# Side-chain substitutions in a minibinder for a ribosomal RNA methyltransferase

Our target was ribosomal RNA small subunit methyltransferase I from Flavobacteriales.

Target sequence: MSKLYIIPSPIGNLKDITLRGIEVLNNVDLILAEDTRVTLKLLNQYKIKNKLSSYQNYNEHKKLKSIIEKLKSGIRIALISDAGTPGISDPGFLLFRECLKNKIKIECLPGPTSIIPALIESGFPCERFVFEGFLPLKKGKISRIKSWTETPFTIILFESPHRLIKTLDLMKLYLQNDREISISREISKKYHESIRGNIEELRNHFSINKPKGEFVIVIKSYK

Starting minibinder: GGGSSGKPLNPGGRKRVRKEAIEDIDELIERLEGKDEEAVKVLKELRRRLRNEEDIRDYEKEVQDALETFEMDEEFAIALRILQKVYMLKQ

Co-folded model of the target and the binder:
């Protein structure tokens, strides 16, 4: 029976791959990788020998039909991204949609993510949250930030070290002065840090302690 | 406006903020001319409205979209000052 496995990959520590993730990667007929060189390092670490093919945003459209036909023919396929869960900010969404349309089973394994650890580390209410991904780079960033002014749920977004201070400056302008936020950096890595405060406090912290690595910003609900 | 004071400016304060915004707009136009003509166009229209004491509320989104990201720190700093003054003036 045709099946697509979605394998969450480590986000900074190779030990974070699940035992079941390793088992599936060994037993599928084909592994689709965002960057085959990155995935090969993981496979070598765990002595996994299997067939790799690239699957990236730029080639997703071209490869989609062929992959669906392979899945229909009974070939088992695993999709893995460079880090975390495929399809969140990576290629995969079109493939997932086409699989479902063609009644091909999809199984996303539990595994590494930065979203849930950052949410937990924030100490904010976690029963309702919205994941905003990365903010728009060109147009709509301020509109998105303004939409968070009064929200009954916790907000989670990714940010880069290059943009962190500028994003905090915009948040300070448009969100409440007392708005509580949490920033987790380098989750599962050696220099993992989690810090909480209002926007000004964290902006000042990262002005002095120049930002490095990848960041998850968690914004507490308001009213 | 969430966390800022949000209080309306008195007439003297509004006049000062408009004048300072025009100065910031002029500085940013000078840096962007020949590089980002869409942003320059938006800034020139904002400046026109401020000089004529016209309502800017229906133009705020166009300004925000044009000024929300610059890679150069100096350009972003000026853009942020303009955004702050637009926020203050819209009440």

All structures and shifts in binding were computed, and none was checked by experiment.

## Gln64Phe

We begin in the binder's third helix with Gln64Phe, which came out far behind the starting design in the prediction. Glutamine had rested against the target's Ile142, whereas the variant could not be placed reliably on the target. Perhaps a rigid, nonpolar ring fitted poorly here, although there were no new contacts to check that against. The starting design stayed.

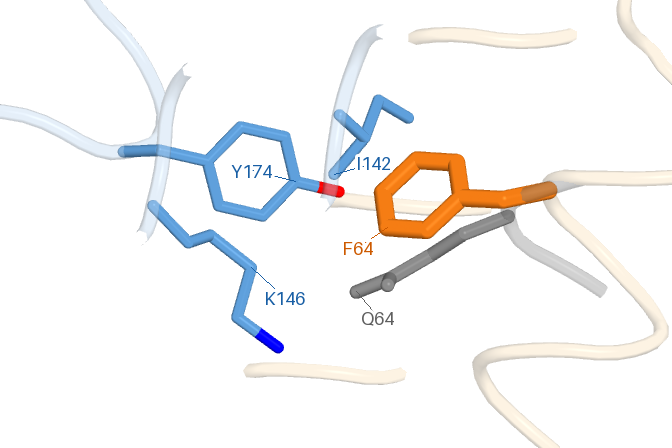
Gln64Phe is overlaid on the earlier design's pose, with the old side chain gray, the new one orange, and target residues Ile142, Lys146 and Tyr174 blue. Throughout, dashed lines are the polar contacts of just the one model drawn; some don't hold up in repeat predictions, and the text doesn't count them.

## Thr69Asn

Thr69Asn, in the loop following that helix, was predicted to strengthen binding greatly over the starting design. Threonine had made a hydrogen bond to the backbone of the target's Leu137. Asparagine kept it and also bonded to the target's Lys141, while the binder's Phe76 gained contact with the target's Asp169. An amide reaches farther than threonine's hydroxyl and has separate donor and acceptor groups, which probably helped it bridge these partners. This variant became the best design so far.

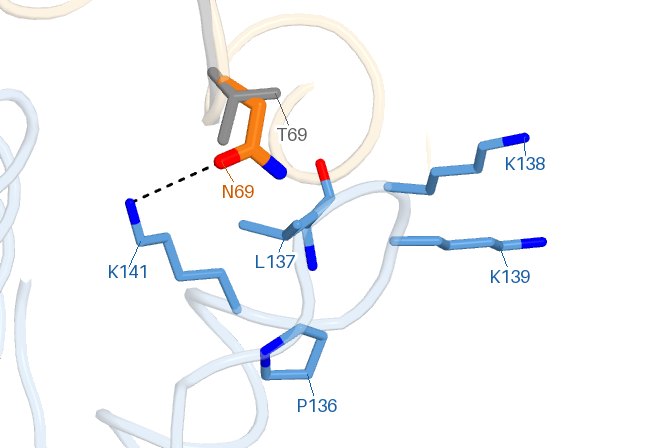
Thr69Asn is shown with target residues Pro136, Leu137, Lys138, Lys139 and Lys141.

## Gln64Glu

With Asn69 in place, Gln64Glu in the third helix came out ahead in the prediction. Glutamate has nearly the shape of glutamine, and it still lay against the target's Ile142. But notice what came with the charge: a salt bridge to the target's Lys146, which now paired with the binder's Glu60 as well. That attraction plausibly outweighed a lost hydrogen bond between the binder's Gly3 backbone and the target's Asn177. Glu64 was carried forward.

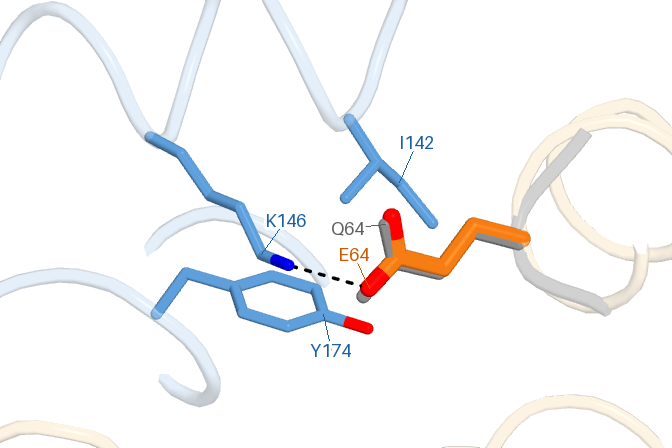
Gln64Glu appears beside the target's Ile142, Lys146 and Tyr174.

## Glu71Tyr

The loop variant Glu71Tyr was expected to be a much weaker binder than the best design so far. Both residues bonded to the target's Lys166 through their backbone, but tyrosine offered that lysine no opposite charge.

The surroundings shifted too. The binder's Phe70 settled against target residues Lys141, Arg163 and Lys166, while binder residues Gly2, Asp65 and Asn69 lost hydrogen bonds to the target backbone at Leu173, Gly140 and Leu137, respectively. The added packing apparently could not repay these losses, and Glu71 stayed.

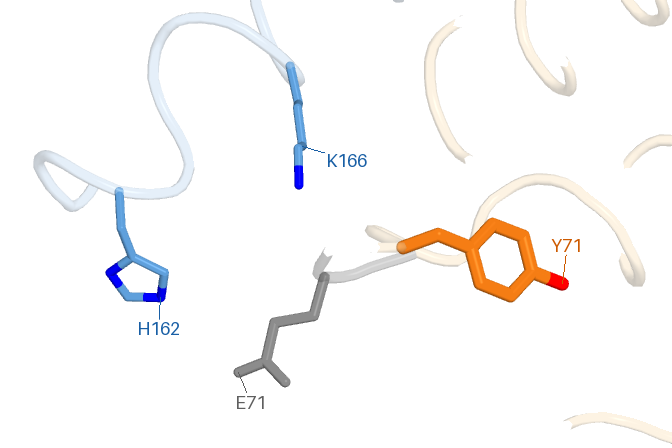
Glu71Tyr is drawn with the target's His162 and Lys166.

## Glu68Gln and Gln84Trp

Together, Glu68Gln in the third helix and Gln84Trp in the fourth were predicted to weaken binding. Glu68 had hydrogen-bonded to the target backbone at Gly140, Lys141 and Ile142. Glutamine lost the Gly140 bond and added bonds to Leu137 and Lys138. Tryptophan, like Gln84 before it, leaned on the target's Leu173. Elsewhere, the binder's Asn69 and Tyr87 let go of the target's Lys141 and Tyr174, respectively.

A carboxylate may suit that run of backbone NH groups better than an amide does, but we cannot assign the result to either substitution alone. Neither was kept.

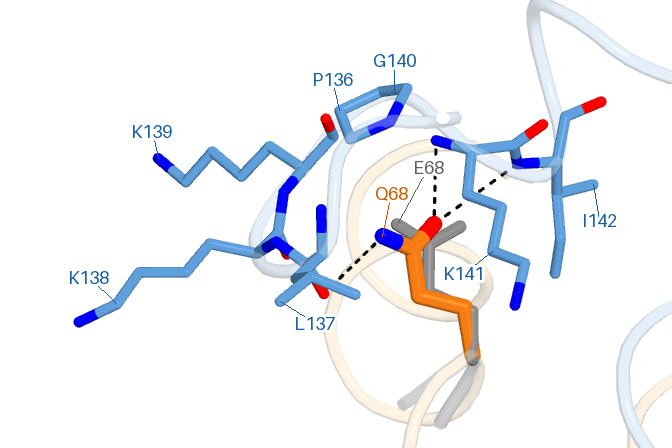
Glu68Gln is shown along the target stretch from Pro136 to Ile142.

## Gln84Lys

Gln84Lys left predicted binding essentially unchanged. From the fourth helix, lysine touched the target's Leu173 just as glutamine had. Both have methylene groups leading to a polar tip, and those may be all this contact needed. The best design so far retained Gln84.

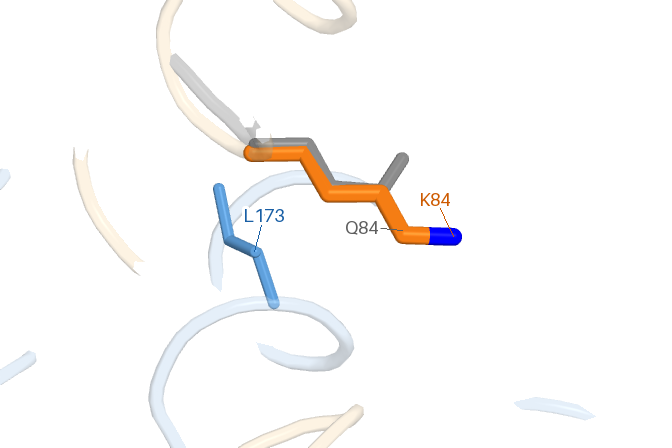
Gln84Lys appears next to the target's Leu173.

## Phe76Ile

Earlier in the fourth helix, Phe76Ile fell far behind in the prediction. The phenylalanine ring had spread across target residues Lys166, Asp169 and Leu170, and isoleucine reached only Lys166. That lysine also lost its hydrogen bond to the binder's Glu71 backbone and its salt bridge to the binder's Asp73, and the binder's Gly2 released the target's Leu173. The ring thus seemed both to cover a surface and to support the polar contacts around it. Phe76 remained.

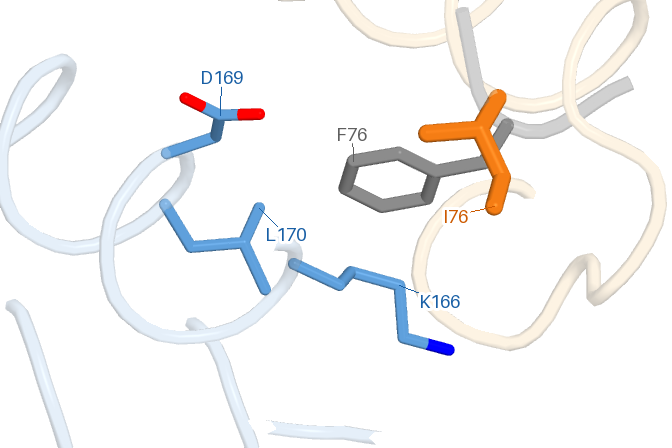
Phe76Ile is shown with target residues Lys166, Asp169 and Leu170.

## Glu71Ser

Back in the loop, Glu71Ser was predicted to weaken binding sharply. Serine preserved the backbone hydrogen bond to the target's Lys166, but the binder's Phe70 lost its own bond to that lysine. Bonds from the binder's Asn69 to the target's Lys141 and from its Gly2 to the target's Leu173 also disappeared. Since a small neutral residue fared poorly, as a large one had, the missing charge looked a likelier cause than size. The variant was set aside.

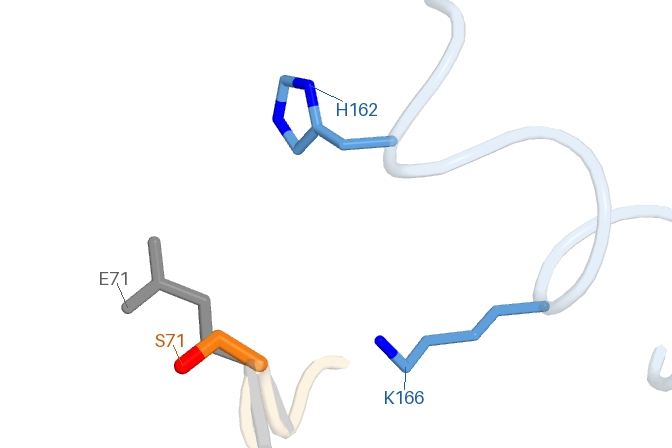
Glu71Ser is drawn near the target's His162 and Lys166.

## Leu80Gln

A much weaker binder was expected from Leu80Gln, in the fourth helix. Leucine had sat against the target's Asp169, and with glutamine no dependable binding arrangement emerged. You might think a polar residue would suit an aspartate neighbor, but this target helix also presented Leu170 and Leu173. The patch probably called for a nonpolar partner, and Leu80 was retained.

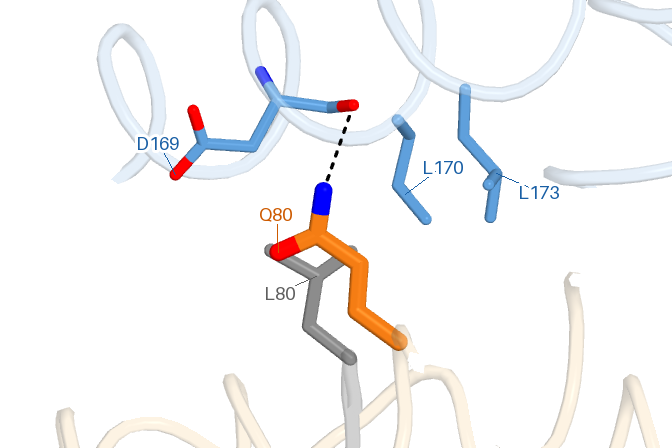
Leu80Gln appears with target residues Asp169, Leu170 and Leu173.

## Glu71Lys

Glu71Lys reversed a charge in the loop and came out far behind in the prediction. Where Glu71 had held the target's Lys166 through its backbone, this variant's whole placement was uncertain. Repulsion between the lysines is a reasonable guess. Tyrosine, serine and lysine all removed a negative charge, suggesting that it mattered even without a direct salt bridge. Glutamate stayed.

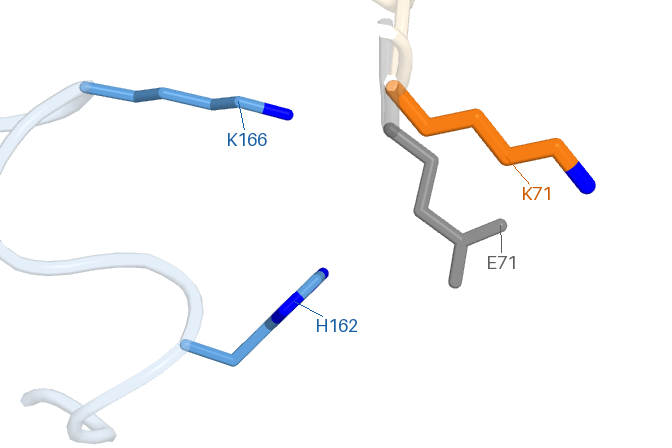
Glu71Lys is shown alongside the target's His162 and Lys166.

## Glu64Lys and Gln84Arg

Pairing Glu64Lys in the third helix with Gln84Arg in the fourth brought a large predicted loss of binding. Glu64 had engaged the target's Ile142 and Lys146, and Gln84 its Leu173, but the variant gave no trustworthy complex to inspect. I would suspect the new positive charge facing Lys146, since position 84 had tolerated lysine. Arginine was not tested alone, however, so it may have contributed. Both substitutions were dropped.

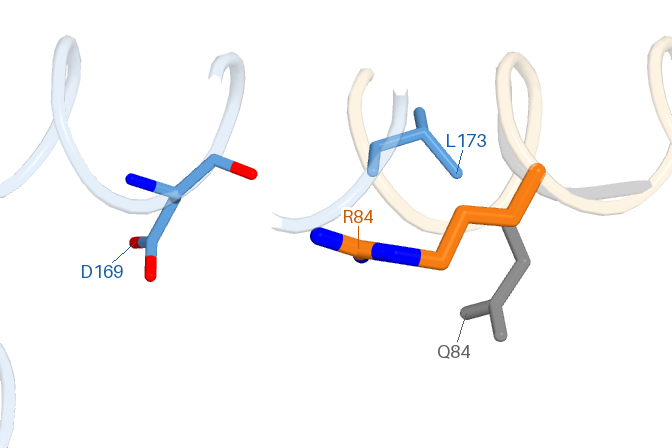
Gln84Arg is superimposed on the earlier design's pose, beside the target's Asp169 and Leu173.

## Ser4Val and Glu64His

The variant carrying Ser4Val, in the binder's N-terminal loop, and Glu64His was expected to be a weaker binder. Ser4 had no lasting target contact, and valine only grazed the target's Asn177. Histidine stayed against the target's Ile142 and added packing and a hydrogen bond with its Tyr174. However, the salt bridge to the target's Lys146 was gone, as was the bond from the binder's Lys61 to the target's Ser143. The charge pair may have been worth more than the new contacts, though valine's share was unresolved. Neither substitution went forward.

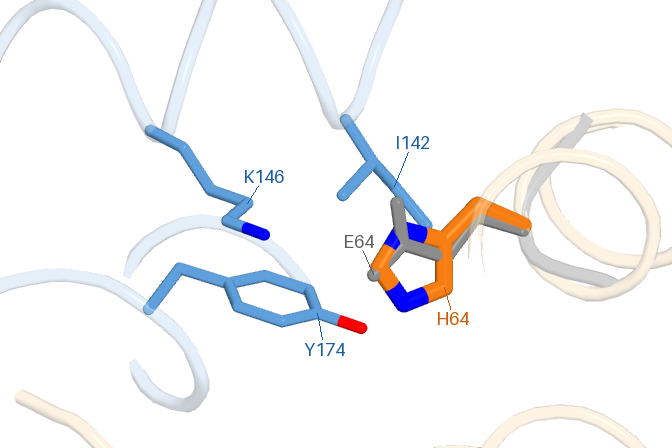
Glu64His is drawn with target residues Ile142, Lys146 and Tyr174.

## Phe70Ile

In the loop between the third and fourth helices, Phe70Ile came out about level with the best design so far in the prediction. Phenylalanine's backbone had bonded to the target's Lys166, which isoleucine merely brushed. The binder's Gly2 and Phe76 also lost contacts with the target's Leu173 and Asp169, respectively. The contacts did not explain why this cost so little. Phe70 was left in place.

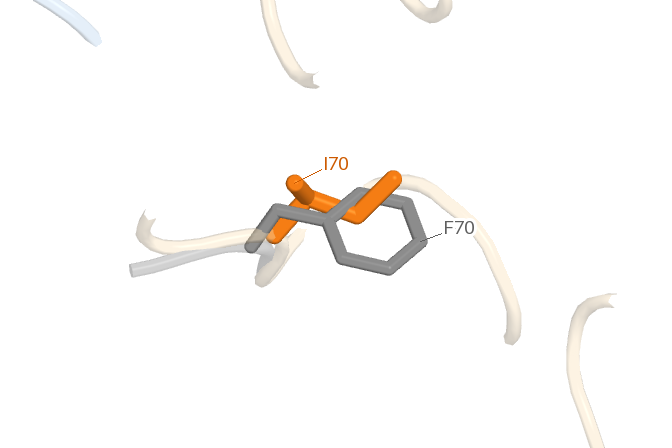
Phe70Ile is shown with no target residue near enough to draw.

## Met72Asp and Tyr87Glu

Met72Asp in that loop, combined with Tyr87Glu in the fourth helix, was predicted to strengthen binding. The contacts offered little explanation: position 72 still only skimmed the target's Lys166, and position 87 still lay against its Tyr174. Both substitutions added negative charge opposite a lysine-rich surface, so longer-range attraction is a plausible reason, though neither can be credited separately. This variant became the best design so far.

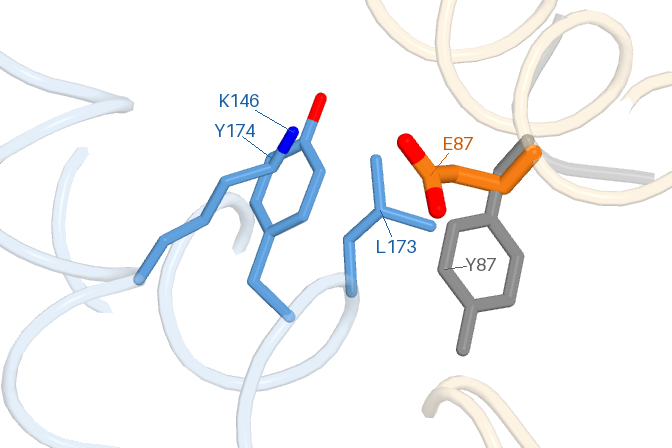
Tyr87Glu appears with the target's Lys146, Leu173 and Tyr174.

## Glu60Thr

On that background, Glu60Thr in the third helix made no appreciable difference to predicted binding. Glutamate had formed a salt bridge with the target's Lys146, while threonine had no consistent partner. Perhaps the bridge was dispensable because the binder's Glu64 already paired with the same lysine. The substitution was not adopted.

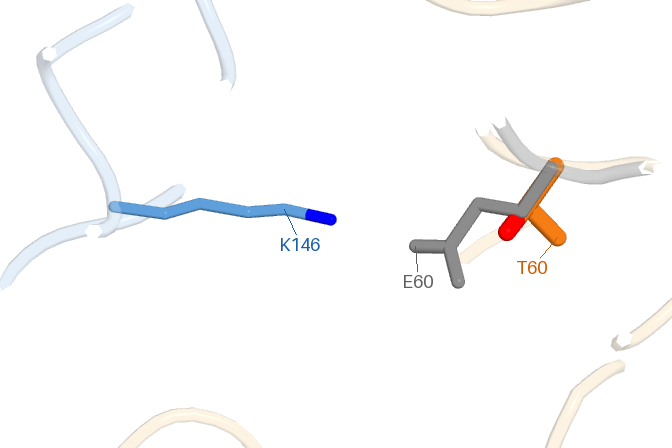
Glu60Thr is shown with the target's Lys146.

## Phe76Met

Phe76Met, in the fourth helix, came out behind in the prediction. Methionine maintained the ring's contacts with the target's Lys166 and Leu170 but missed Asp169. The binder's Leu80 gained contact with the target's Leu170, while its Asn69 lost the hydrogen bond to the target's Lys141. A flexible chain seemed to replace the broad ring only in part, although more fully than the short, branched isoleucine had. Phe76 was kept.

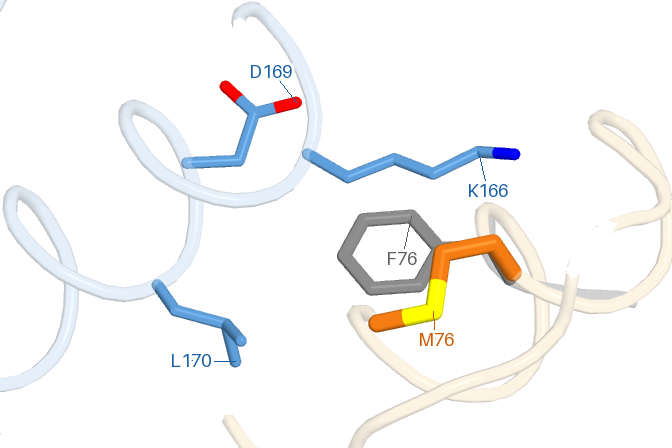
Phe76Met is drawn beside target residues Lys166, Asp169 and Leu170.

## Gln64Glu, Thr69Asn, Met72Asp and Tyr87Glu together

The best design overall carried these four substitutions. It came out far ahead of the start in the prediction, with a confidently modelled interface.

Final sequence: GGGSSGKPLNPGGRKRVRKEAIEDIDELIERLEGKDEEAVKVLKELRRRLRNEEDIRDYEKEVEDALENFEDDEEFAIALRILQKVEMLKQ

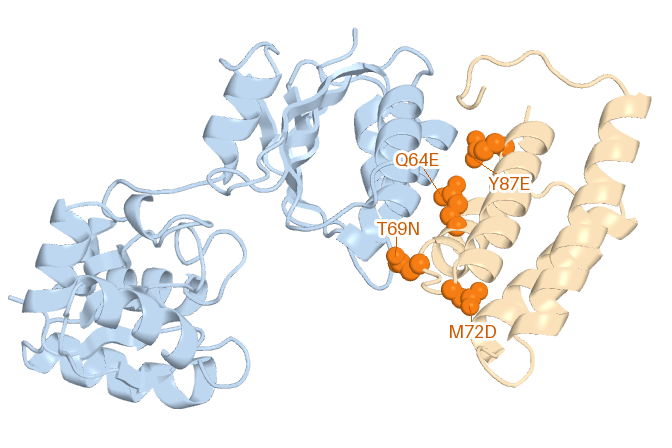
The whole final complex shows the target in pale blue, the binder in pale orange, and the side chains that differ from the start as orange spheres.

So what did this target want from a binder? Around its Leu137 to Ile142 stretch, the predictions favored polar side chains that could bond to the backbone: asparagine at binder position 69 and, less certainly, glutamate at 68. Along the target helix bearing Asp169 and Leu170, they favored nonpolar packing, with an aromatic ring at binder position 76 and leucine at 80.

Near the target's lysines, they favored acids, notably the binder's Glu64 facing Lys146 and its Glu71 near Lys166, with Asp72 and Glu87 helping as a pair. Binder positions 60, 70 and 84 each tolerated a substitution. The predictions argued against phenylalanine or, probably, a positive charge at 64, removing the acid at 71, trading the ring at 76 for an aliphatic chain, and making position 80 polar.